# A nanobody on the strands of a gamma-butyrobetaine hydroxylase-like domain

The surface covered by this nanobody consisted of two stretches of beta strand, the loops leading out of them, and a tryptophan from a helix. It belonged to a gamma-butyrobetaine hydroxylase-like N-terminal domain-containing protein from Pseudomonadota, and the sequence used may be just one domain of that protein. Every structure and binding effect described here came from computation, and none was measured.

Target sequence: MADQQAAAAAPQSLTVHGASRVLEIAFDDGASFRIPFELLRVYSPSAEVQGHGPGQEVLQTGKRDVQITAIEPVGHYAIKPVFSDGHQSGLFTWPYLYRLGRDQESLWQQYLQRLADAGLDRDAPMPAARSGGAGAGGGCGTH

Starting nanobody: QVQLQESGGGLVQPGGSLRLSCAASGTISSDNTMGWYRQAPGKERELVASIARFNTIYYAESVEGRFTISRDNVKNTLYLQMNSLKPEDTAMYYCRDKRSNSWGQGTQVTVSS

Predicted complex (target, then binder):
């Protein structure tokens, strides 16, 4: 028989550290994480990053020096960071932030493996969204 | 209606510390976003630190690790603890309540040897 229902952790504090480029988050279960801005950006739970269905994630590159310039609480369950590259469509729920914090090393290694599999490095330019348009060459897109 | 009054500024040597206070005359809640801004001569006013609901805190790159924002909702007071002060921290410091878009009159911080 599976375990009984477990309570979801909720945050006690969130701190955006602009110089260190980390989000510090403390949860009411005693867990505390420091999550790099780059990890948040490349794993943003937005259609721009996650695509329109399973297996359609858009590999994010060139985000090493991204800043968070604002952060907005959403209801009682999430935050919405504003990134310096203009990305602000990611709604980071408390369970998602907990997973990012807890699993950040393995998620980072998975990201690096996806870069290697695509023949890209972390600083590669993002491919053009209109690569199928007339006459303009685009970068290689990831699907 | 919220009126804000800053205090705690002054002249300090590099490496020194100051604690700024911002007393609010009206009721503020933990849901208010409040912040500290600064303006040096000839420069635009810039956000230094802010605090919002869920104890959501932002520190600008220039002050992270040296400044600490906090608030006491019982006393309706916002604080900025400033440590390891540098000459480039010299500015007029302003408190803001985002809900009412209210600003204080400012308190001068001068860091010089």
């Amino acid at each position: 028989m599976a375990d009984q229902q477990a309570a979801a952790a909720a945050p006690q504090s969130l701190t955006v550290h602009g110089a260190s480029r980390v989000l510090e988050i403390a949860f009411d279960d005693g867990a505390s994480f420091r999550i790099p801005f780059e990890l948040l950006r490349v794993y943003s739970p937005s259609a721009e990053v996650q695509g329109h269905g399973p297996g359609q994630e858009v590999l994010q590159t060139g985000k090493r020096d991204v800043q968070i310039t604002a952060i907005e609480p959403v209801g009682h369950y999430a935050i919405k960071p504003v990134f310096s590259d203009g990305h602000q469509s990611g709604l980071f729920t408390w369970p998602y932030l907990y997973r990012l914090g807890r699993d950040q090393e393995s998620l980072w290694q998975q990201y690096l493996q996806r870069l290697a599999d695509a023949g890209l490095d972390r600083d590669a330019p993002m491919p053009a969204a209109r690569s199928g348009g007339a006459g303009a060459g685009g970068g290689c897109g990831t699907h | 209606q919220v009126q804000l009054q800053e205090s705690g500024g002054g002249l300090v040597q590099p490496g020194g510390s100051l604690r700024l206070s911002c007393a609010a005359s009206g009721t503020i809640s933990s849901d208010n976003t409040m912040g500290w801004y600064r303006q040096a001569p000839g420069k635009e006013r810039e956000l230094v630190a802010s605090i919002a609901r869920f104890n959501t805190i932002y520190y600008a790159e220039s002050v992270e690790g040296r400044f600490t924002i906090s608030r006491d909702n019982v006393k309706n007071t916002l604080y900025l603890q400033m440590n390891s002060l540098k000459p480039e921290d010299t500015a007029m410091y302003y408190c803001r309540d985002k809900r009412s878009n209210s600003w204080g009159q400012g308190t001068q911080v001068t860091v010089s040897s």

Residues are numbered sequentially along each chain, with no antibody numbering scheme.

In the starting model, most of the contact came from the nanobody's second binding loop, CDR2. Binder residues Asn55, Ile57 and Tyr59 formed backbone hydrogen bonds along the target's Leu14 to Gly18, much as neighbouring strands do in a sheet. The binder's Ala52, Arg53 and Phe54 gathered around target Pro73, while its framework residues Glu61 and Glu64 met the target loop around Ala19.

A script chose the substitutions. Each mutant was made from the baseline, meaning the best design up to that point, and was compared with it.

## The CDR2 strand and turn

The Y59E mutant scored far below the starting design. The binder's Tyr59 had rested against target Thr15 and made backbone hydrogen bonds with Val16 and Gly18, but with glutamate the model found no reliable binding arrangement. Glutamate has the same backbone groups, so the likely problem was the exchange of a broad ring for a flexible, charged side chain.

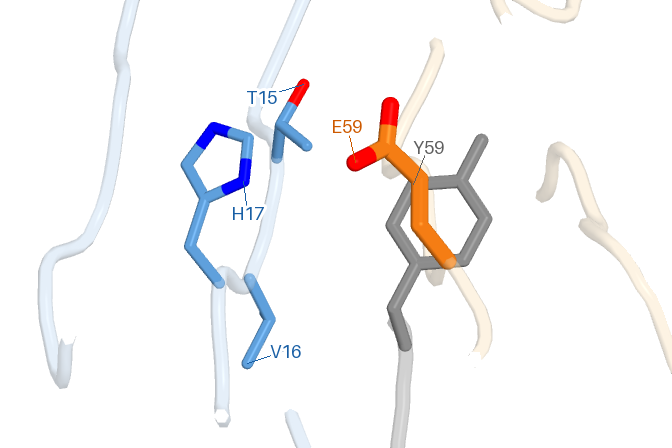
Y59E beside target Thr15, Val16 and His17, with the old side chain in gray, the new one in orange and the target's residues in blue. Throughout, dashed lines are the polar contacts of just the one model drawn; the text goes by what most predictions agree on, which may be fewer bonds.

F54W was predicted to be very harmful. The binder's Phe54 had nestled against target Pro73, His76 and Trp94, whereas the tryptophan mutant could not be placed on the target with confidence. Its larger double ring may have been more than this site could hold.

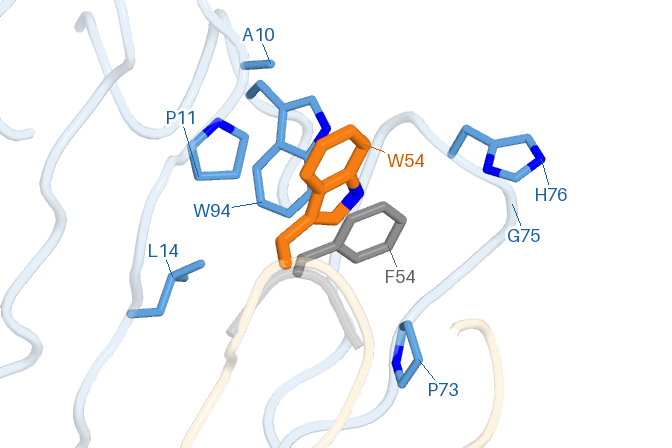
F54W with target Pro73, His76, Trp94 and nearby residues.

Glutamate at the same position, F54E, also scored far below the baseline. No dependable complex emerged to replace the phenylalanine's contacts. A carboxylate pays heavily for leaving water, and the largely nonpolar surfaces of target Pro73 and Trp94 probably offered little in return.

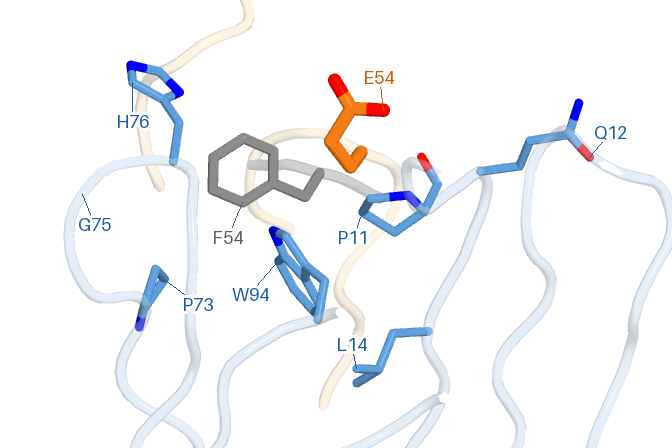
F54E shown near the target's Pro73, His76 and Trp94.

T56Q carried a large predicted penalty. The binder's Thr56 had leaned on target Ile71, and with glutamine the nanobody's placement became uncertain. A long side chain ending in a polar amide was plausibly a poor substitute for a compact, branched one against this hydrophobic neighbour.

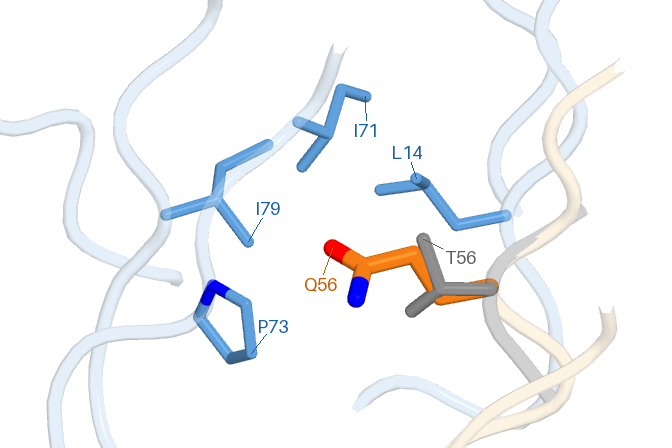
T56Q among target Leu14, Ile71, Pro73 and Ile79.

The R53T mutant fell far below the baseline as well. Arg53 of the binder had lain against target Pro73 and hydrogen-bonded to the backbone of Gly75. Threonine gave no convincing bound model, perhaps because it lacked arginine's combination of reach and hydrogen-bond donors.

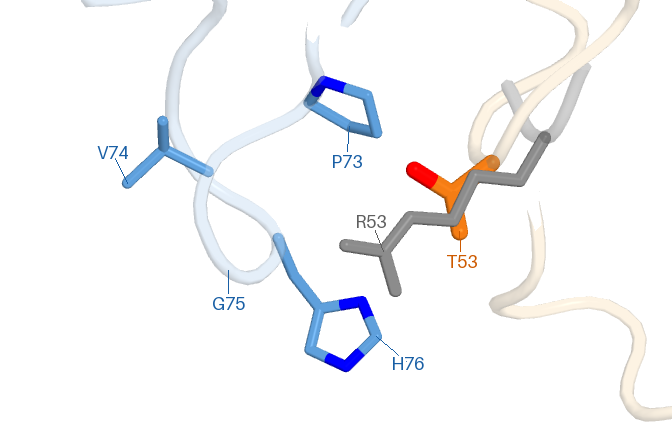
R53T next to the target segment from Pro73 to His76.

F54L scored above the starting design and became the new baseline. Where the binder's phenylalanine had touched target Pro73, His76 and Trp94, leucine kept only the contact with Trp94, so the contacts alone did not explain the gain. Taken with the tryptophan and glutamate mutants, the result suggested that a hydrophobic side chain of moderate size fitted this spot best.

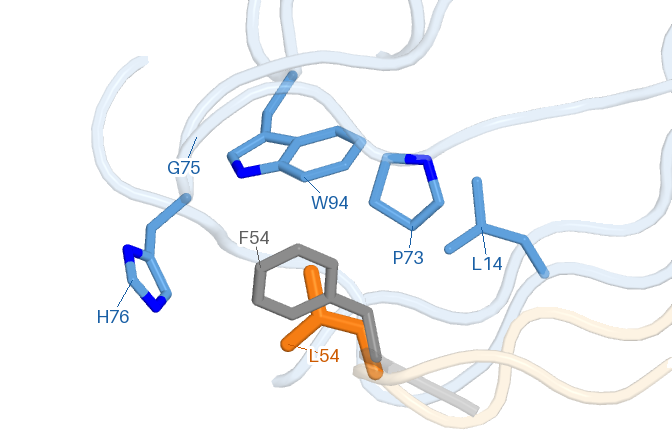
F54L with target Leu14, Pro73, Gly75, His76 and Trp94.

## CDR2 facing target Val16 and Pro73

On the baseline that now carried Leu54, Y58M was predicted to be strongly harmful. The binder's Tyr58 had touched target Val16 and Thr69, and methionine kept both while also reaching Ile68 and Ala70. Elsewhere, however, hydrogen bonds disappeared between binder Tyr59 and target Gly18, binder Glu61 and target Gln67, and binder Glu64 and the backbone of target Ser20. Methionine may have gained its local packing at the cost of unsettling the adjoining part of the interface.

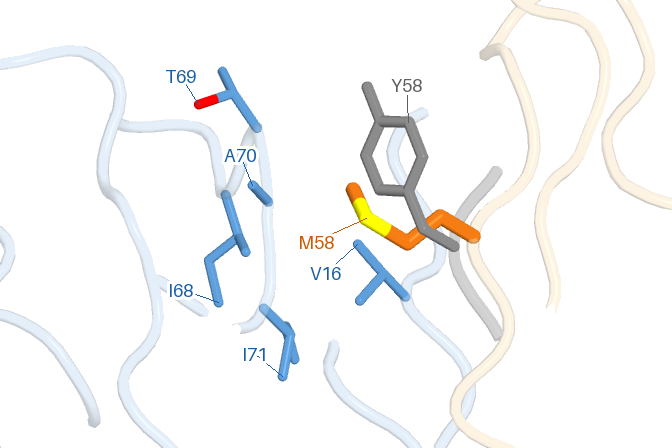
Y58M beside target Val16 and the stretch from Ile68 to Ile71.

T56S scored far below the baseline, in which the binder's Thr56 sat against target Pro73. Serine differs only by a missing methyl group, yet it left the model without a trustworthy complex. Since glutamine had also fared badly, threonine's short, branched shape seemed to matter more than its polarity.

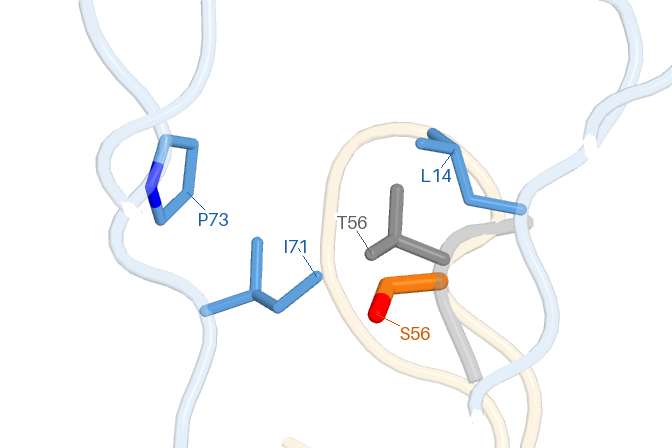
T56S with the target's Leu14, Ile71 and Pro73.

The prediction for R53W was very harmful too. The binder's Arg53 had been in contact with target Pro73 and Gly75, including a hydrogen bond to the Gly75 backbone, while tryptophan produced no well-defined way of binding. Its rigid ring offered plenty of bulk but probably could not present a donor where the flexible arginine had.

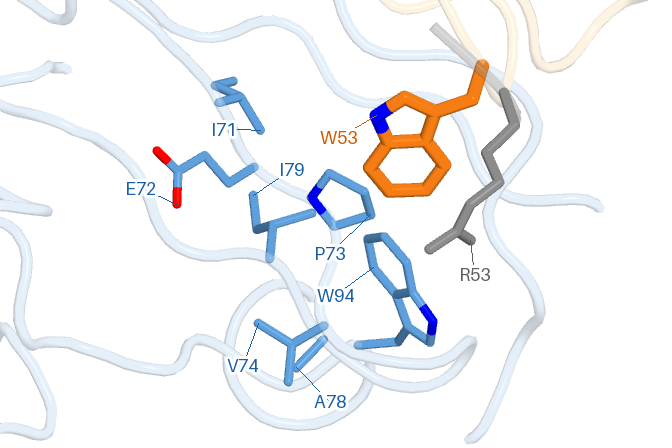
R53W near target Ile71, Glu72, Pro73, Val74 and Trp94.

L54P landed far below the baseline. The binder's Leu54 had pressed against target Trp94, and no reliable pose was found with proline. Although nonpolar, proline has little reach and restricts the backbone, so it may have lost that contact, distorted the CDR2 turn, or both.

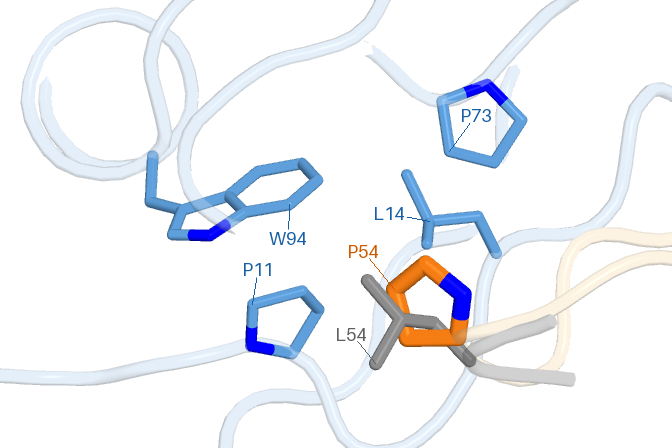
L54P overlaid on the baseline's pose, with target Pro11, Leu14, Pro73 and Trp94.

Y58L was predicted to be helpful, and it joined F54L in the baseline. Leucine retained the binder tyrosine's contacts with target Val16 and Thr69 and added Ile68, Ala70 and Ile71. A hydrogen bond also appeared between binder Thr33 and target Glu72, while the one between binder Glu61 and target Gln67 was lost.

Unlike methionine, leucine reached target Ile71 and preserved the backbone bond from binder Tyr59 to target Gly18. Its branched shape apparently filled this hydrophobic patch without disturbing the strand pairing next door.

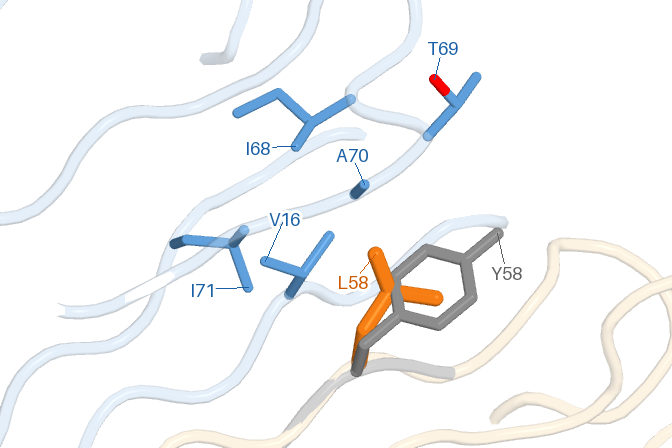
Y58L with target Val16, Ile68, Thr69, Ala70 and Ile71.

## CDR1 and the neighbouring CDR2 residues

T33L was predicted to be harmless, scoring about level with the baseline, and was not carried forward. The binder's Thr33, in CDR1, had hydrogen-bonded to target Glu72, which leucine only grazed. Binder Glu61 regained its bond to target Gln67, and binder Arg53 lost one to the backbone of target Pro73. The bond from position 33 therefore appeared dispensable, at least with leucine in its place.

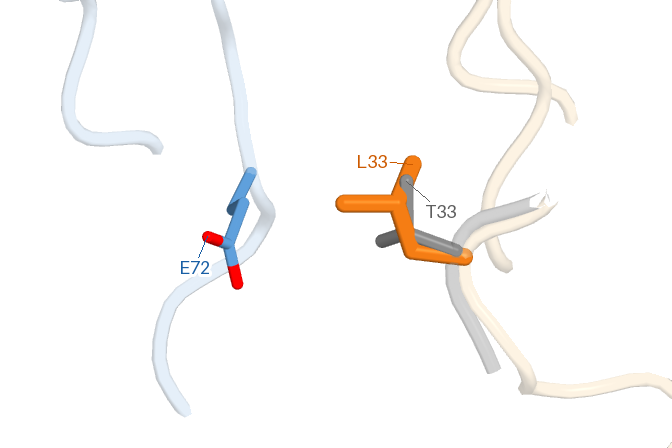
T33L opposite the target's Glu72.

R53I scored far below the baseline. There the binder's Arg53 lay on target Pro73 and hydrogen-bonded to the backbones of both Pro73 and Gly75, whereas isoleucine yielded no credible bound structure. A hydrocarbon side chain cannot make such bonds. As with threonine and tryptophan, the loss pointed to a need for a long, flexible donor.

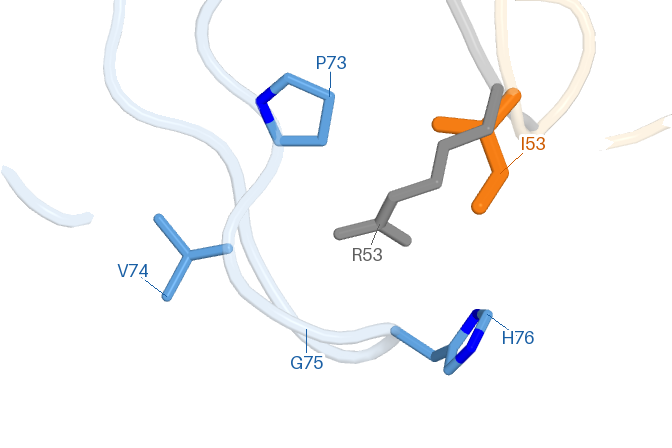
R53I beside target Pro73, Val74, Gly75 and His76.

A large predicted loss followed I57S. The binder's Ile57 had paired its backbone with target Leu14 and Val16 and rested its side chain on Thr15. With serine, the model could not settle on a placement. Isoleucine favors a strand conformation and offers much more nonpolar surface, so it probably helped hold the backbone pairing together.

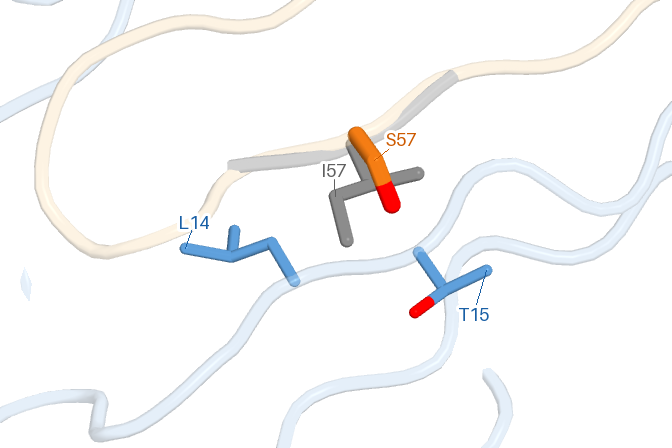
I57S alongside the target's Leu14 and Thr15.

The T33A mutant scored below the baseline. The hydrogen bond from binder Thr33 to target Glu72 vanished, and alanine made no consistent contact with the target. Binder Glu61 again picked up target Gln67, while binder Glu64 lost its bond to the backbone of target Gly18. Because leucine had given up the Glu72 bond at no evident cost, the drop may instead have reflected alanine's small size or the change at Glu64.

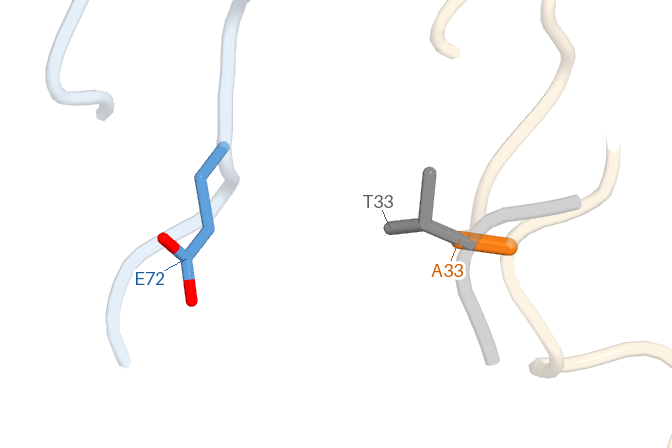
T33A shown with target Glu72.

## The assembled interface

The best design overall carried F54L and Y58L. It scored far above the starting nanobody, although its predicted interface was only moderately confident and whether it really binds remains unknown.

Final nanobody: QVQLQESGGGLVQPGGSLRLSCAASGTISSDNTMGWYRQAPGKERELVASIARLNTILYAESVEGRFTISRDNVKNTLYLQMNSLKPEDTAMYYCRDKRSNSWGQGTQVTVSS

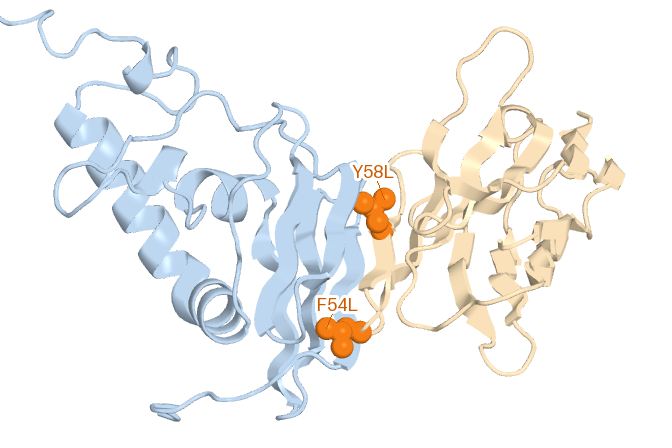
The whole final complex, with the target in pale blue, the binder in pale orange and the side chains that differ from the start as orange spheres.

## What this target wants from a binder

The predictions favored an interface built on CDR2, with the backbone of binder Asn55, Ile57 and Tyr59 paired along target Leu14 to Gly18. They supported keeping a branched hydrophobic residue at 57 and an aromatic one at 59, both against target Thr15, though each position was tested with only one alternative.

Leucine was the preferred side chain at binder position 54, against target Trp94, and at 58, against Val16 and Ile68 to Ile71. Arginine suited position 53, where it reached the target backbone at Pro73 and Gly75, and threonine suited 56, beside Ile71 and Pro73. Position 33 accepted threonine or leucine. The binder's Glu61 and Glu64 at the target's Gly18 to Ser20 loop, and its Lys98 in a salt bridge with target Glu72, also contributed contacts but were never varied.

The predictions argued against extra bulk, negative charge or proline at binder position 54, and against replacing Arg53 or Thr56 with any residue tried. They also disfavored serine at 57, methionine at 58, glutamate at 59 and, less strongly, alanine at 33. Extra contacts were no guarantee of a better prediction: the designs that fared best paired well-fitting hydrophobic side chains with intact backbone hydrogen bonds to the target's strand.